Q: Which surface of the target does this binder cover?

A: It lies across the strands and adjoining loops of a DUF3127 domain-containing protein from Bacteroidota, where aromatic side chains sit among polar and charged ones. All structures and binding outcomes here are computed; none is measured.

Q: The target sequence is: MAFELTGKLIVKEDTVKISDRFQKREFVIDVPNEKNPEWNDTIKFQITQDRVDLIEPFNIGEDVKVAFNIRGKKWERDGRVNYFTNLEAWKIDKAGGGAGNAPSGAPMPDQLEELPPEEGGDDFPF

The starting binder, a 94-residue minibinder, is: SEEALREVFSVMQDLWSTRRALLDFIAEDIDDVREARELIRAFMRYMRRSIRAALARVRGDEGAEEYRELLEDFYEDMEEELREFLREFEEEHQ

Computed backbone of the complex, before any changes:
Amino acid sequence: MAFELTGKLIVKEDTVKISDRFQKREFVIDVPNEKNPEWNDTIKFQITQDRVDLIEPFNIGEDVKVAFNIRGKKWERDGRVNYFTNLEAWKIDKAGGGAGNAPSGAPMPDQLEELPPEEGGDDFPF
Amino acid sequence: SEEALREVFSVMQDLWSTRRALLDFIAEDIDDVREARELIRAFMRYMRRSIRAALARVRGDEGAEEYRELLEDFYEDMEEELREFLREFEEEHQ
């Protein structure tokens, strides 16, 4: 299942070469909280192998859309417990304004203007 | 200290996530047993270097001996899983 987050690129770590064929890289995005901008989340991602170059075209301060997998594991030994969680990115695009879409050469078709006419029409109150 | 503990968990997280990605890469893209063995050995060197660096950063902390023991246990578990993966890989690829 694919997950996506959009945020401002704030950290690009250097590539770490583990061997001639295997390397890793980390980057961090700042994800604004829609309800309270002071409660931003700073989210770190890992990219590995030949994907380490995915972040190269993006500059610090740009908004990016990151597609990623979530991976996790419980590590337990002799009563000691640790939960590992990792976000592994596999696609990075430039984020679009307003609508959260990338402003690629294929803009959102008819976008936003076909919104449900209103929140007023639906029968919210139960 | 809280700072020292963060250093220790940070290196554990990094090593775990990186190992996971390495094993996926080997399983998906490597057919040569010698290459798989070499990749795993390279990662084991990376892991030892990373642990030594973390222990150096927390050496002055009151908990330093406990952190060393924790990271040694972690290394042993990581190494055991790597050796098991390699054994199974070798059987599959002769």

How do they meet?

A: Binder helix 1 crosses the strands, helix 2 reaches target I18 and R21, and helix 3 lies against target W75 and R77. Each round changes the best design so far, called the parent.

Q: My colleague thinks F9E binds more poorly than the parent. Is that true?

A: No, it is predicted to bind more strongly. In helix 1, F9 rests against target N82, whereas E9 hydrogen-bonds to it. A polar partner probably suits that amide better than a ring does. F9E is carried forward.

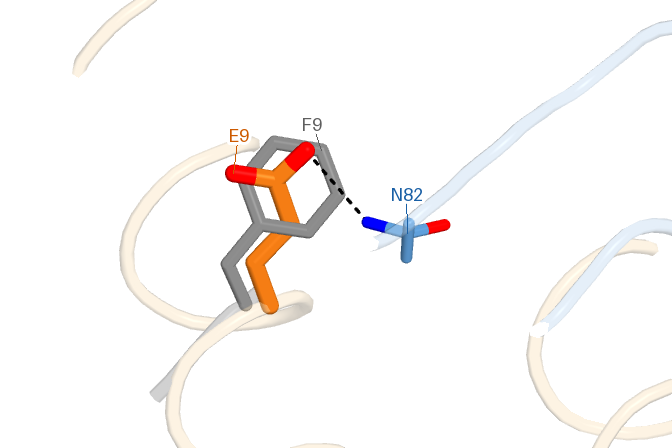
F9E beside target N82, with the old side chain gray, the new one orange and target residues blue. Each close-up shows one of several predicted models, with close polar atoms joined by dashes; the text goes by what most predictions agree on, which may be fewer bonds.

Q: Explain what W16F with A21W does to binding.

A: The pair impairs predicted binding, so the parent stays. The smaller F16 loses target R71 and G72 while reaching W75. W21 spreads beyond target T48 and hydrogen-bonds to E88, but binder D24 loses its salt bridge to target R71. Either change could be responsible.

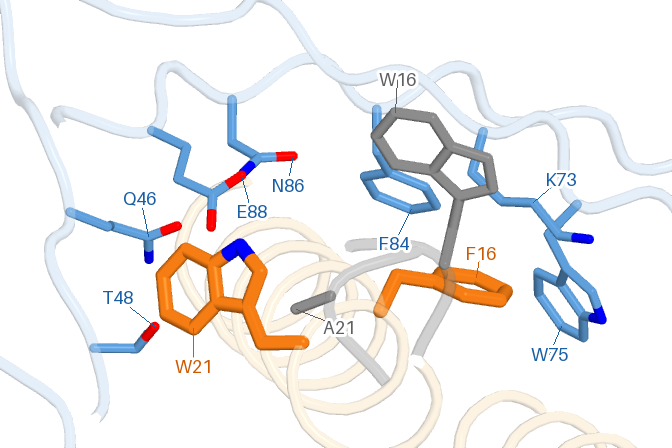
W16F and A21W with target T48, K73, W75, F84 and E88.

Q: Would M12N, F25V and E76Y hurt the binder's grip?

A: Yes, they are expected to weaken it. N12 loses methionine's contact with target W75, V25 offers less surface to target F22 and Q49, and Y76 trades a salt bridge with target R77 for contact with F124. Lost nonpolar cover or lost charge pairing could explain it.

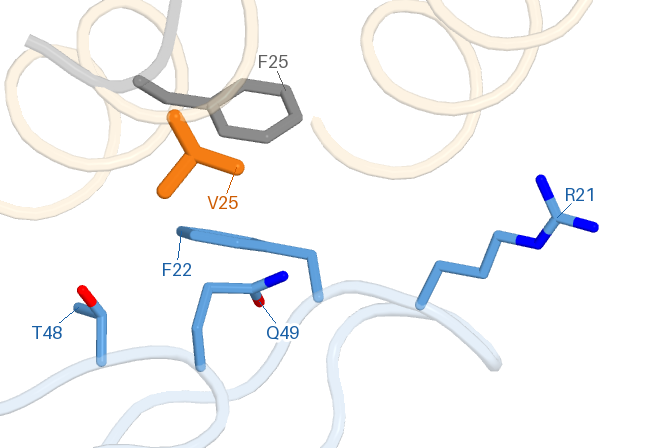
F25V with target R21, F22, T48 and Q49.

Q: Does the variant with E35Y, A42L and Y46T bind more poorly, as my colleague suspects?

A: Yes, far more poorly in the prediction. Along helix 2, Y35 still touches target R21 but cannot form the salt bridge. T46 only grazes target I18, where tyrosine sits snugly, and L42 adds no firm contact over alanine. The damage cannot be assigned to one change.

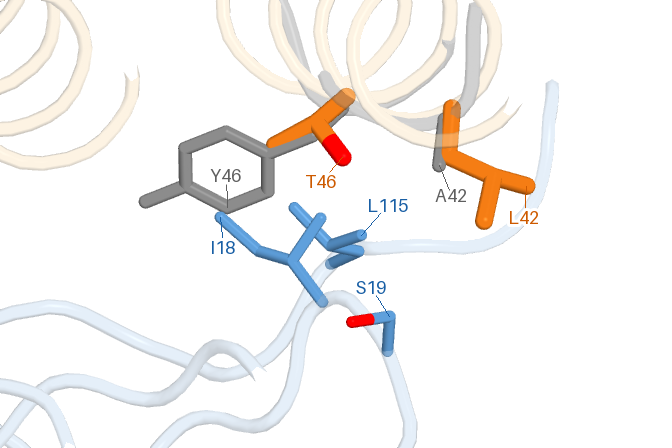
Y46T and A42L near target I18, S19 and L115, with the old binder overlaid on the new pose.

Q: What do L22A, A42Y and D77N do?

A: They impair modelled binding. Y42 settles against target S19, but A22 brings less bulk to target F22. N77 keeps the hydrogen bond to target W75, while both it and binder E76 lose salt bridges to target R77. Those losses may outweigh the added contact.

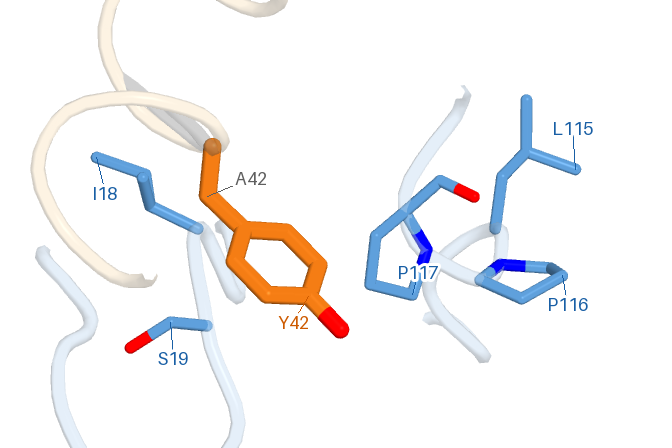
A42Y near target I18, S19 and P116, with the old binder overlaid on the new pose.

Q: Would D73N loosen the grip?

A: No, predicted binding holds steady. In helix 3, D73 pairs with target R77 but sits near the negative target D78. Asparagine hydrogen-bonds to both, so losing an attraction and a repulsion may even out. The parent stays.

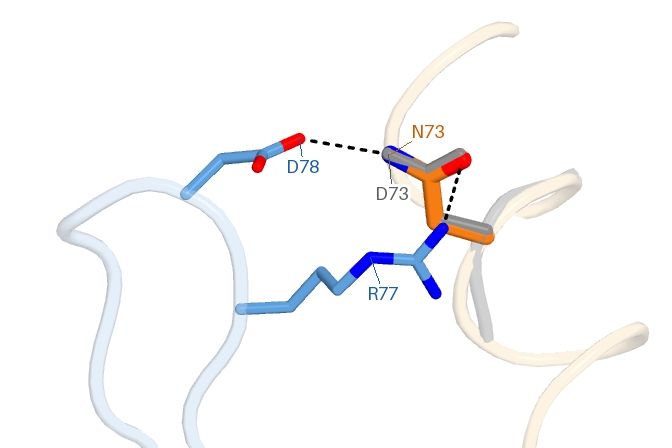
D73N with target R77 and D78, with the old binder overlaid on the new pose.

Q: My colleague expects poorer binding from E35D. What is your opinion?

A: Computed binding is comparable. The shorter acid still forms the salt bridge to target R21, suggesting that either length serves. Elsewhere, binder F43 gains contact with target I18 and binder D24 loses its bridge to target R71. The change is not kept.

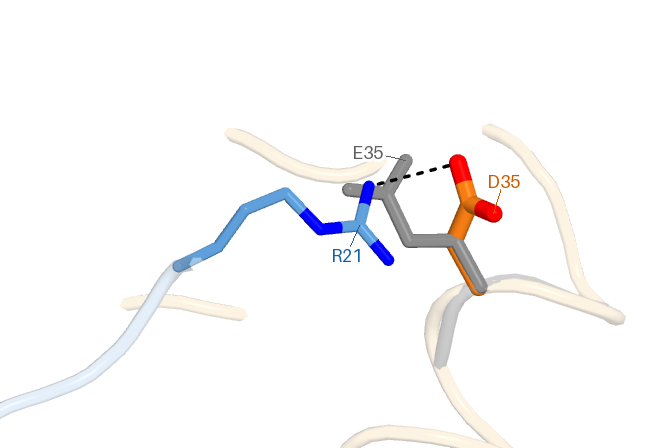
E35D beside target R21, with the old binder overlaid on the new pose.

Q: Explain the effect of D14E, Y46H and D73P.

A: They reduce predicted binding. E14 keeps the same charged neighbours, target K24 and E26, and H46 still meets target I18. P73 gives up the salt bridge to target R77, and binder L70 parts from target R80. Proline may also strain helix 3, though its effect is not isolated.

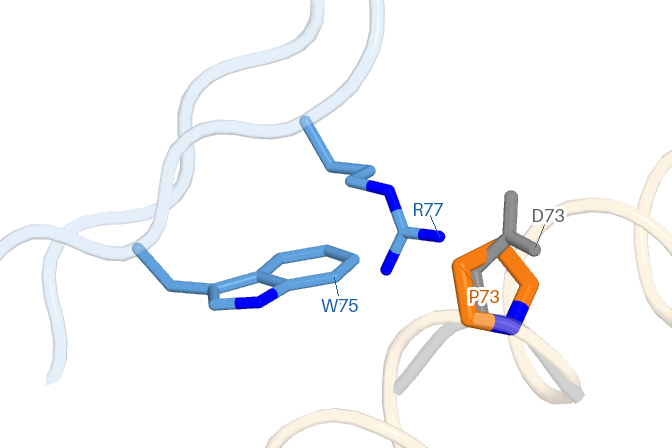
D73P with target W75 and R77, with the old binder overlaid on the new pose.

Q: Would D14N with A21L hurt binding?

A: Yes, the modelled grip weakens. At position 14, a salt bridge to target K24 becomes a hydrogen bond. L21 extends past target T48 to F22, Q46 and E88, while binder T18 loses its hydrogen bond to target Q46. Leucine may crowd this largely polar patch, or the lost charge may matter.

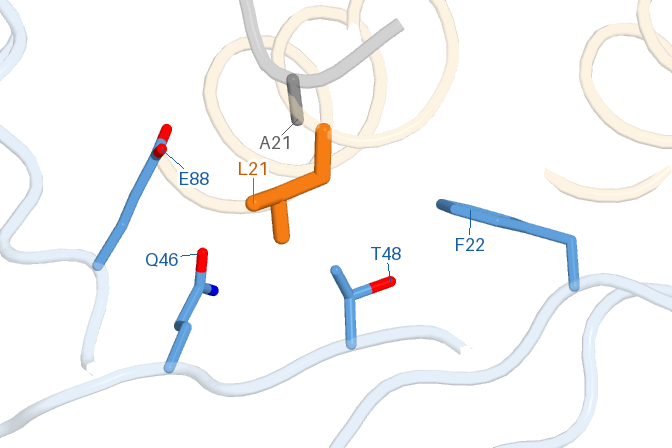
A21L with target F22, Q46, T48 and E88.

Q: Is it true, as my colleague thinks, that S17A with R20E binds more poorly?

A: No, stronger binding is predicted. Binder R20 puts a positive charge beside target R71, and E20 turns that repulsion into a salt bridge. A17 touches target N86 as serine does, and binder D14 switches its bridge from target K24 to K44. The charge reversal is a plausible cause, but the changes are not separated. Both are carried forward.

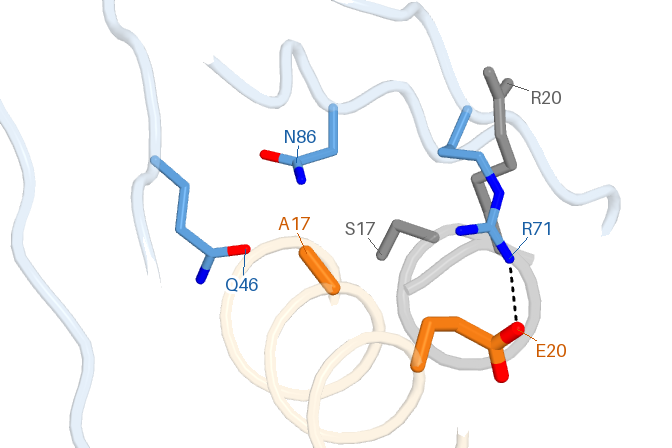
S17A and R20E with target Q46, R71 and N86.

Q: What happens to binding with A21W and E66Q?

A: It falls sharply in the prediction. Position 66 has no lasting target contact before or after. W21 keeps alanine's partners and adds a hydrogen bond to target E88, but binder F25 loses target F22. The large ring may disturb its neighbours' fit.

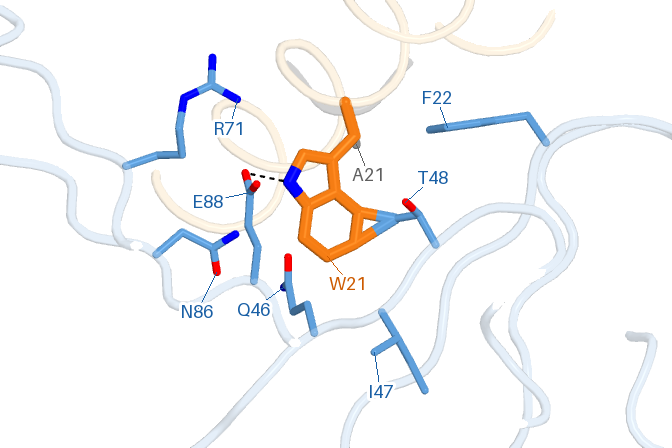
A21W with target F22, Q46, T48 and E88.

Q: Would D73N hurt the grip of the present parent?

A: No, binding is expected to stay level. Here D73 forms salt bridges with target R77 and R80. N73 gives up both, along with contact with target W75, but hydrogen-bonds to target R77 and escapes repulsion from D78. The trade again seems even, and the parent stays.

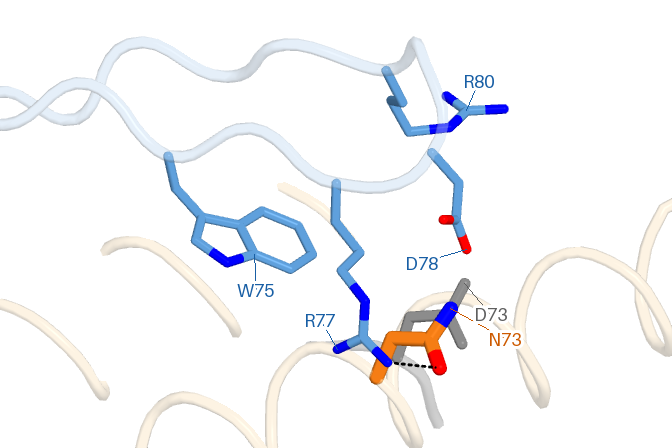
D73N with target W75, R77, D78 and R80.

Q: My colleague suspects that A21I with F25N binds more poorly. Do you agree?

A: Yes, predicted binding is far weaker. N25 hydrogen-bonds to target T48 but loses the ring's contacts with target R21 and F22. I21 adds contact with target E88, and binder T18 loses its bond to target Q46. Both the missing ring and the branched bulk could contribute.

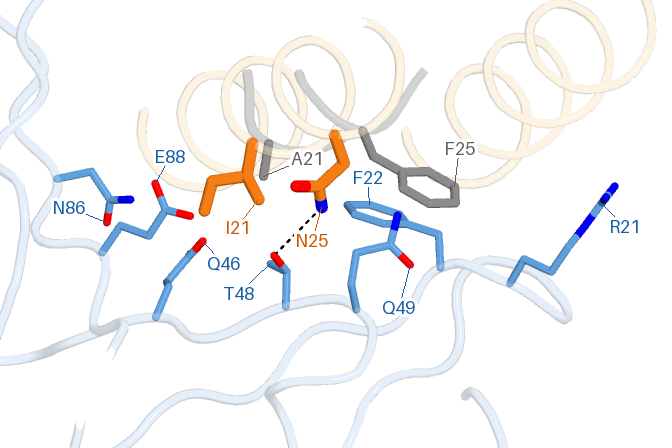
A21I and F25N with target R21, F22, T48, Q49 and E88.

Q: Explain what A21L, F74Y and E76P do.

A: They impair computed binding. L21 again reaches target Q46 and E88 as binder T18 loses its bond to that glutamine. Y74 preserves the contacts with target W75 and F84. P76 exchanges the salt bridge to target R77 for contact with F124 and may distort helix 3, so several causes are possible.

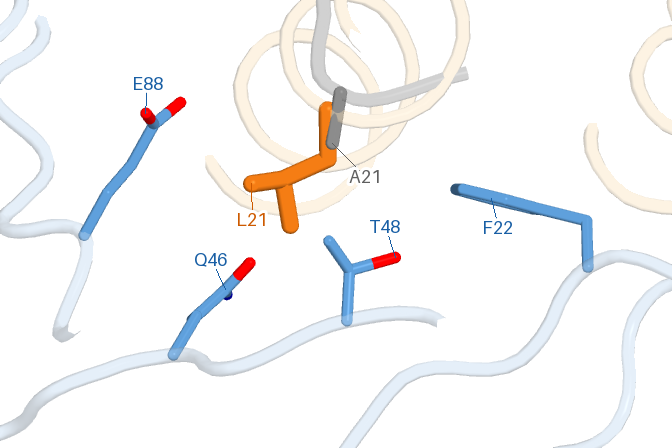
A21L among target F22, Q46, T48 and E88.

Q: Would L22A, R45M and F74I weaken the hold?

A: Yes, that is the prediction. A22 still meets target F22, I74 still meets target W75 and F84, and position 45 remains without a stable partner. However, the binder shifts, separating its E9 from target N82 and its W16 from target R71. The smaller side chains may seat the helices differently.

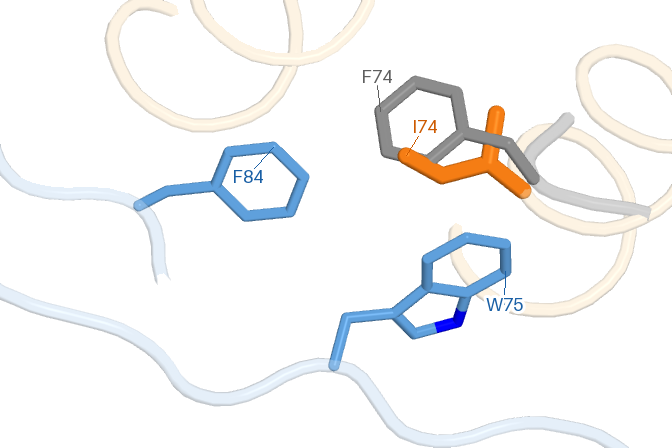
F74I with target W75 and F84.

Q: Does E35D with E66R bind more poorly, as my colleague believes?

A: No, modelled binding is comparable. D35 lies less closely against target R21 but retains the salt bridge, which may be what counts. Neither residue at binder position 66 engages the target consistently. The parent stays.

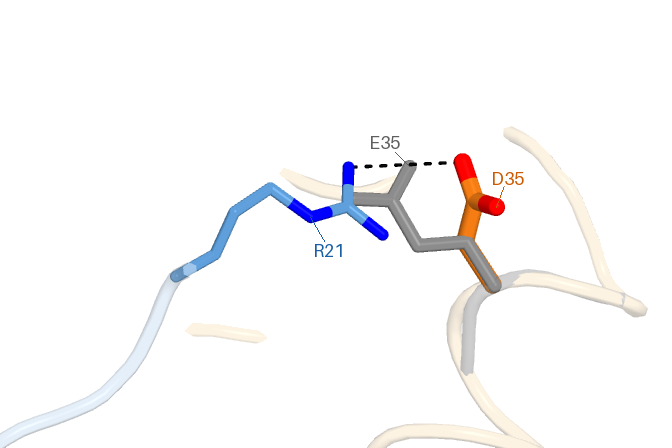
E35D next to target R21, with the old binder overlaid on the new pose.

Q: What do A21R and R52L do to binding?

A: They leave predicted binding about the same, and neither is kept. Binder R21 loses alanine's contact with target F22 but hydrogen-bonds to target T48 and pairs with E88. L52 loses only glancing contacts. A flexible, charged side chain may offset its bulk by satisfying this polar patch.

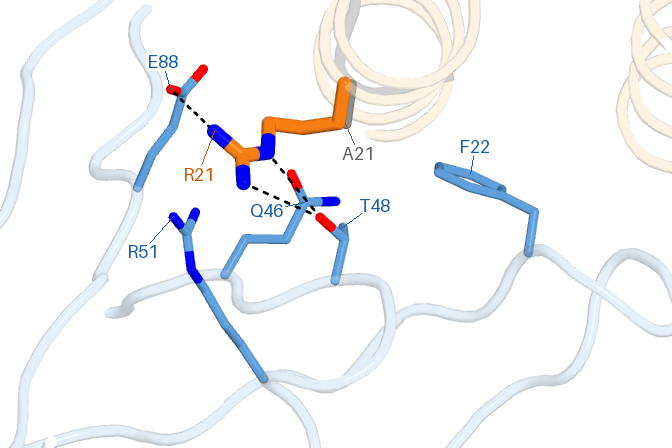
A21R with target F22, Q46, T48, R51 and E88.

Q: Would Q13N, E69R and D73N hurt the grip?

A: No, they are predicted to improve it, and all are kept. N13 lies less closely against target T85 but retains the hydrogen bond to its backbone. N73 replaces charge interactions with hydrogen bonds to target R77 and D78. Position 69 has no persistent target contact either way, though nearby binder E66 gains a salt bridge to target R80. Since D73N alone is neutral, the gain probably needs at least one of its companions; the contacts do not settle which.

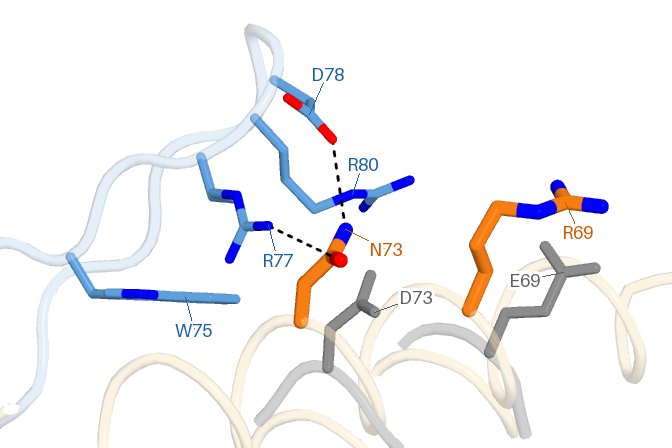
D73N and E69R with target W75, R77, D78 and R80.

Q: Which design is best overall?

A: The one carrying F9E, Q13N, S17A, R20E, E69R and D73N. It is predicted to bind far better than the start, with a confidently modelled interface. Its sequence is: SEEALREVESVMNDLWATREALLDFIAEDIDDVREARELIRAFMRYMRRSIRAALARVRGDEGAEEYRRLLENFYEDMEEELREFLREFEEEHQ

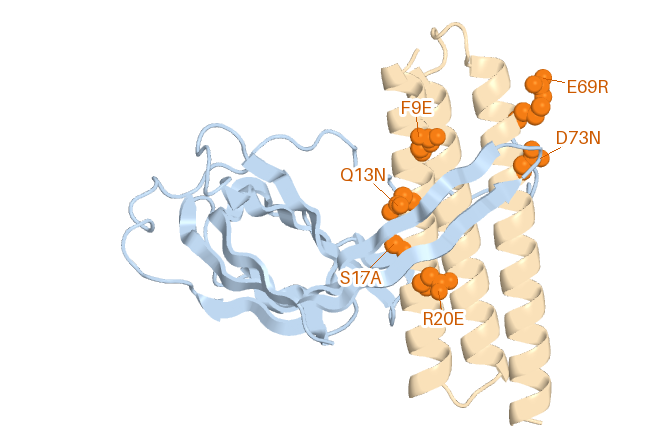
The final complex, with the target pale blue, the binder pale orange and side chains that differ from the start as orange spheres.

Q: What does this target want from a binder?

A: The predictions favor substantial nonpolar side chains over its exposed hydrophobic patches: binder M12, W16 and F74 around target W75 and F84, binder L22 and F25 on target F22, and binder Y46 on target I18. They also favor acids facing its arginines: binder E20 and D24 at target R71, either acid at position 35 for target R21, and binder E76 and D77 at target R77. Hydrogen-bonding side chains suit binder positions 9, 13, 18 and 73, although only F9E shows a gain on its own.

They disfavor shrinking those nonpolar residues, removing the acids at 35, 76 or 77, and putting proline in helix 3. At binder position 21 they favor alanine over bulky hydrophobic residues, while arginine appears tolerated. These cautions are inferred from combined changes, so each is less certain than the outcome of its round.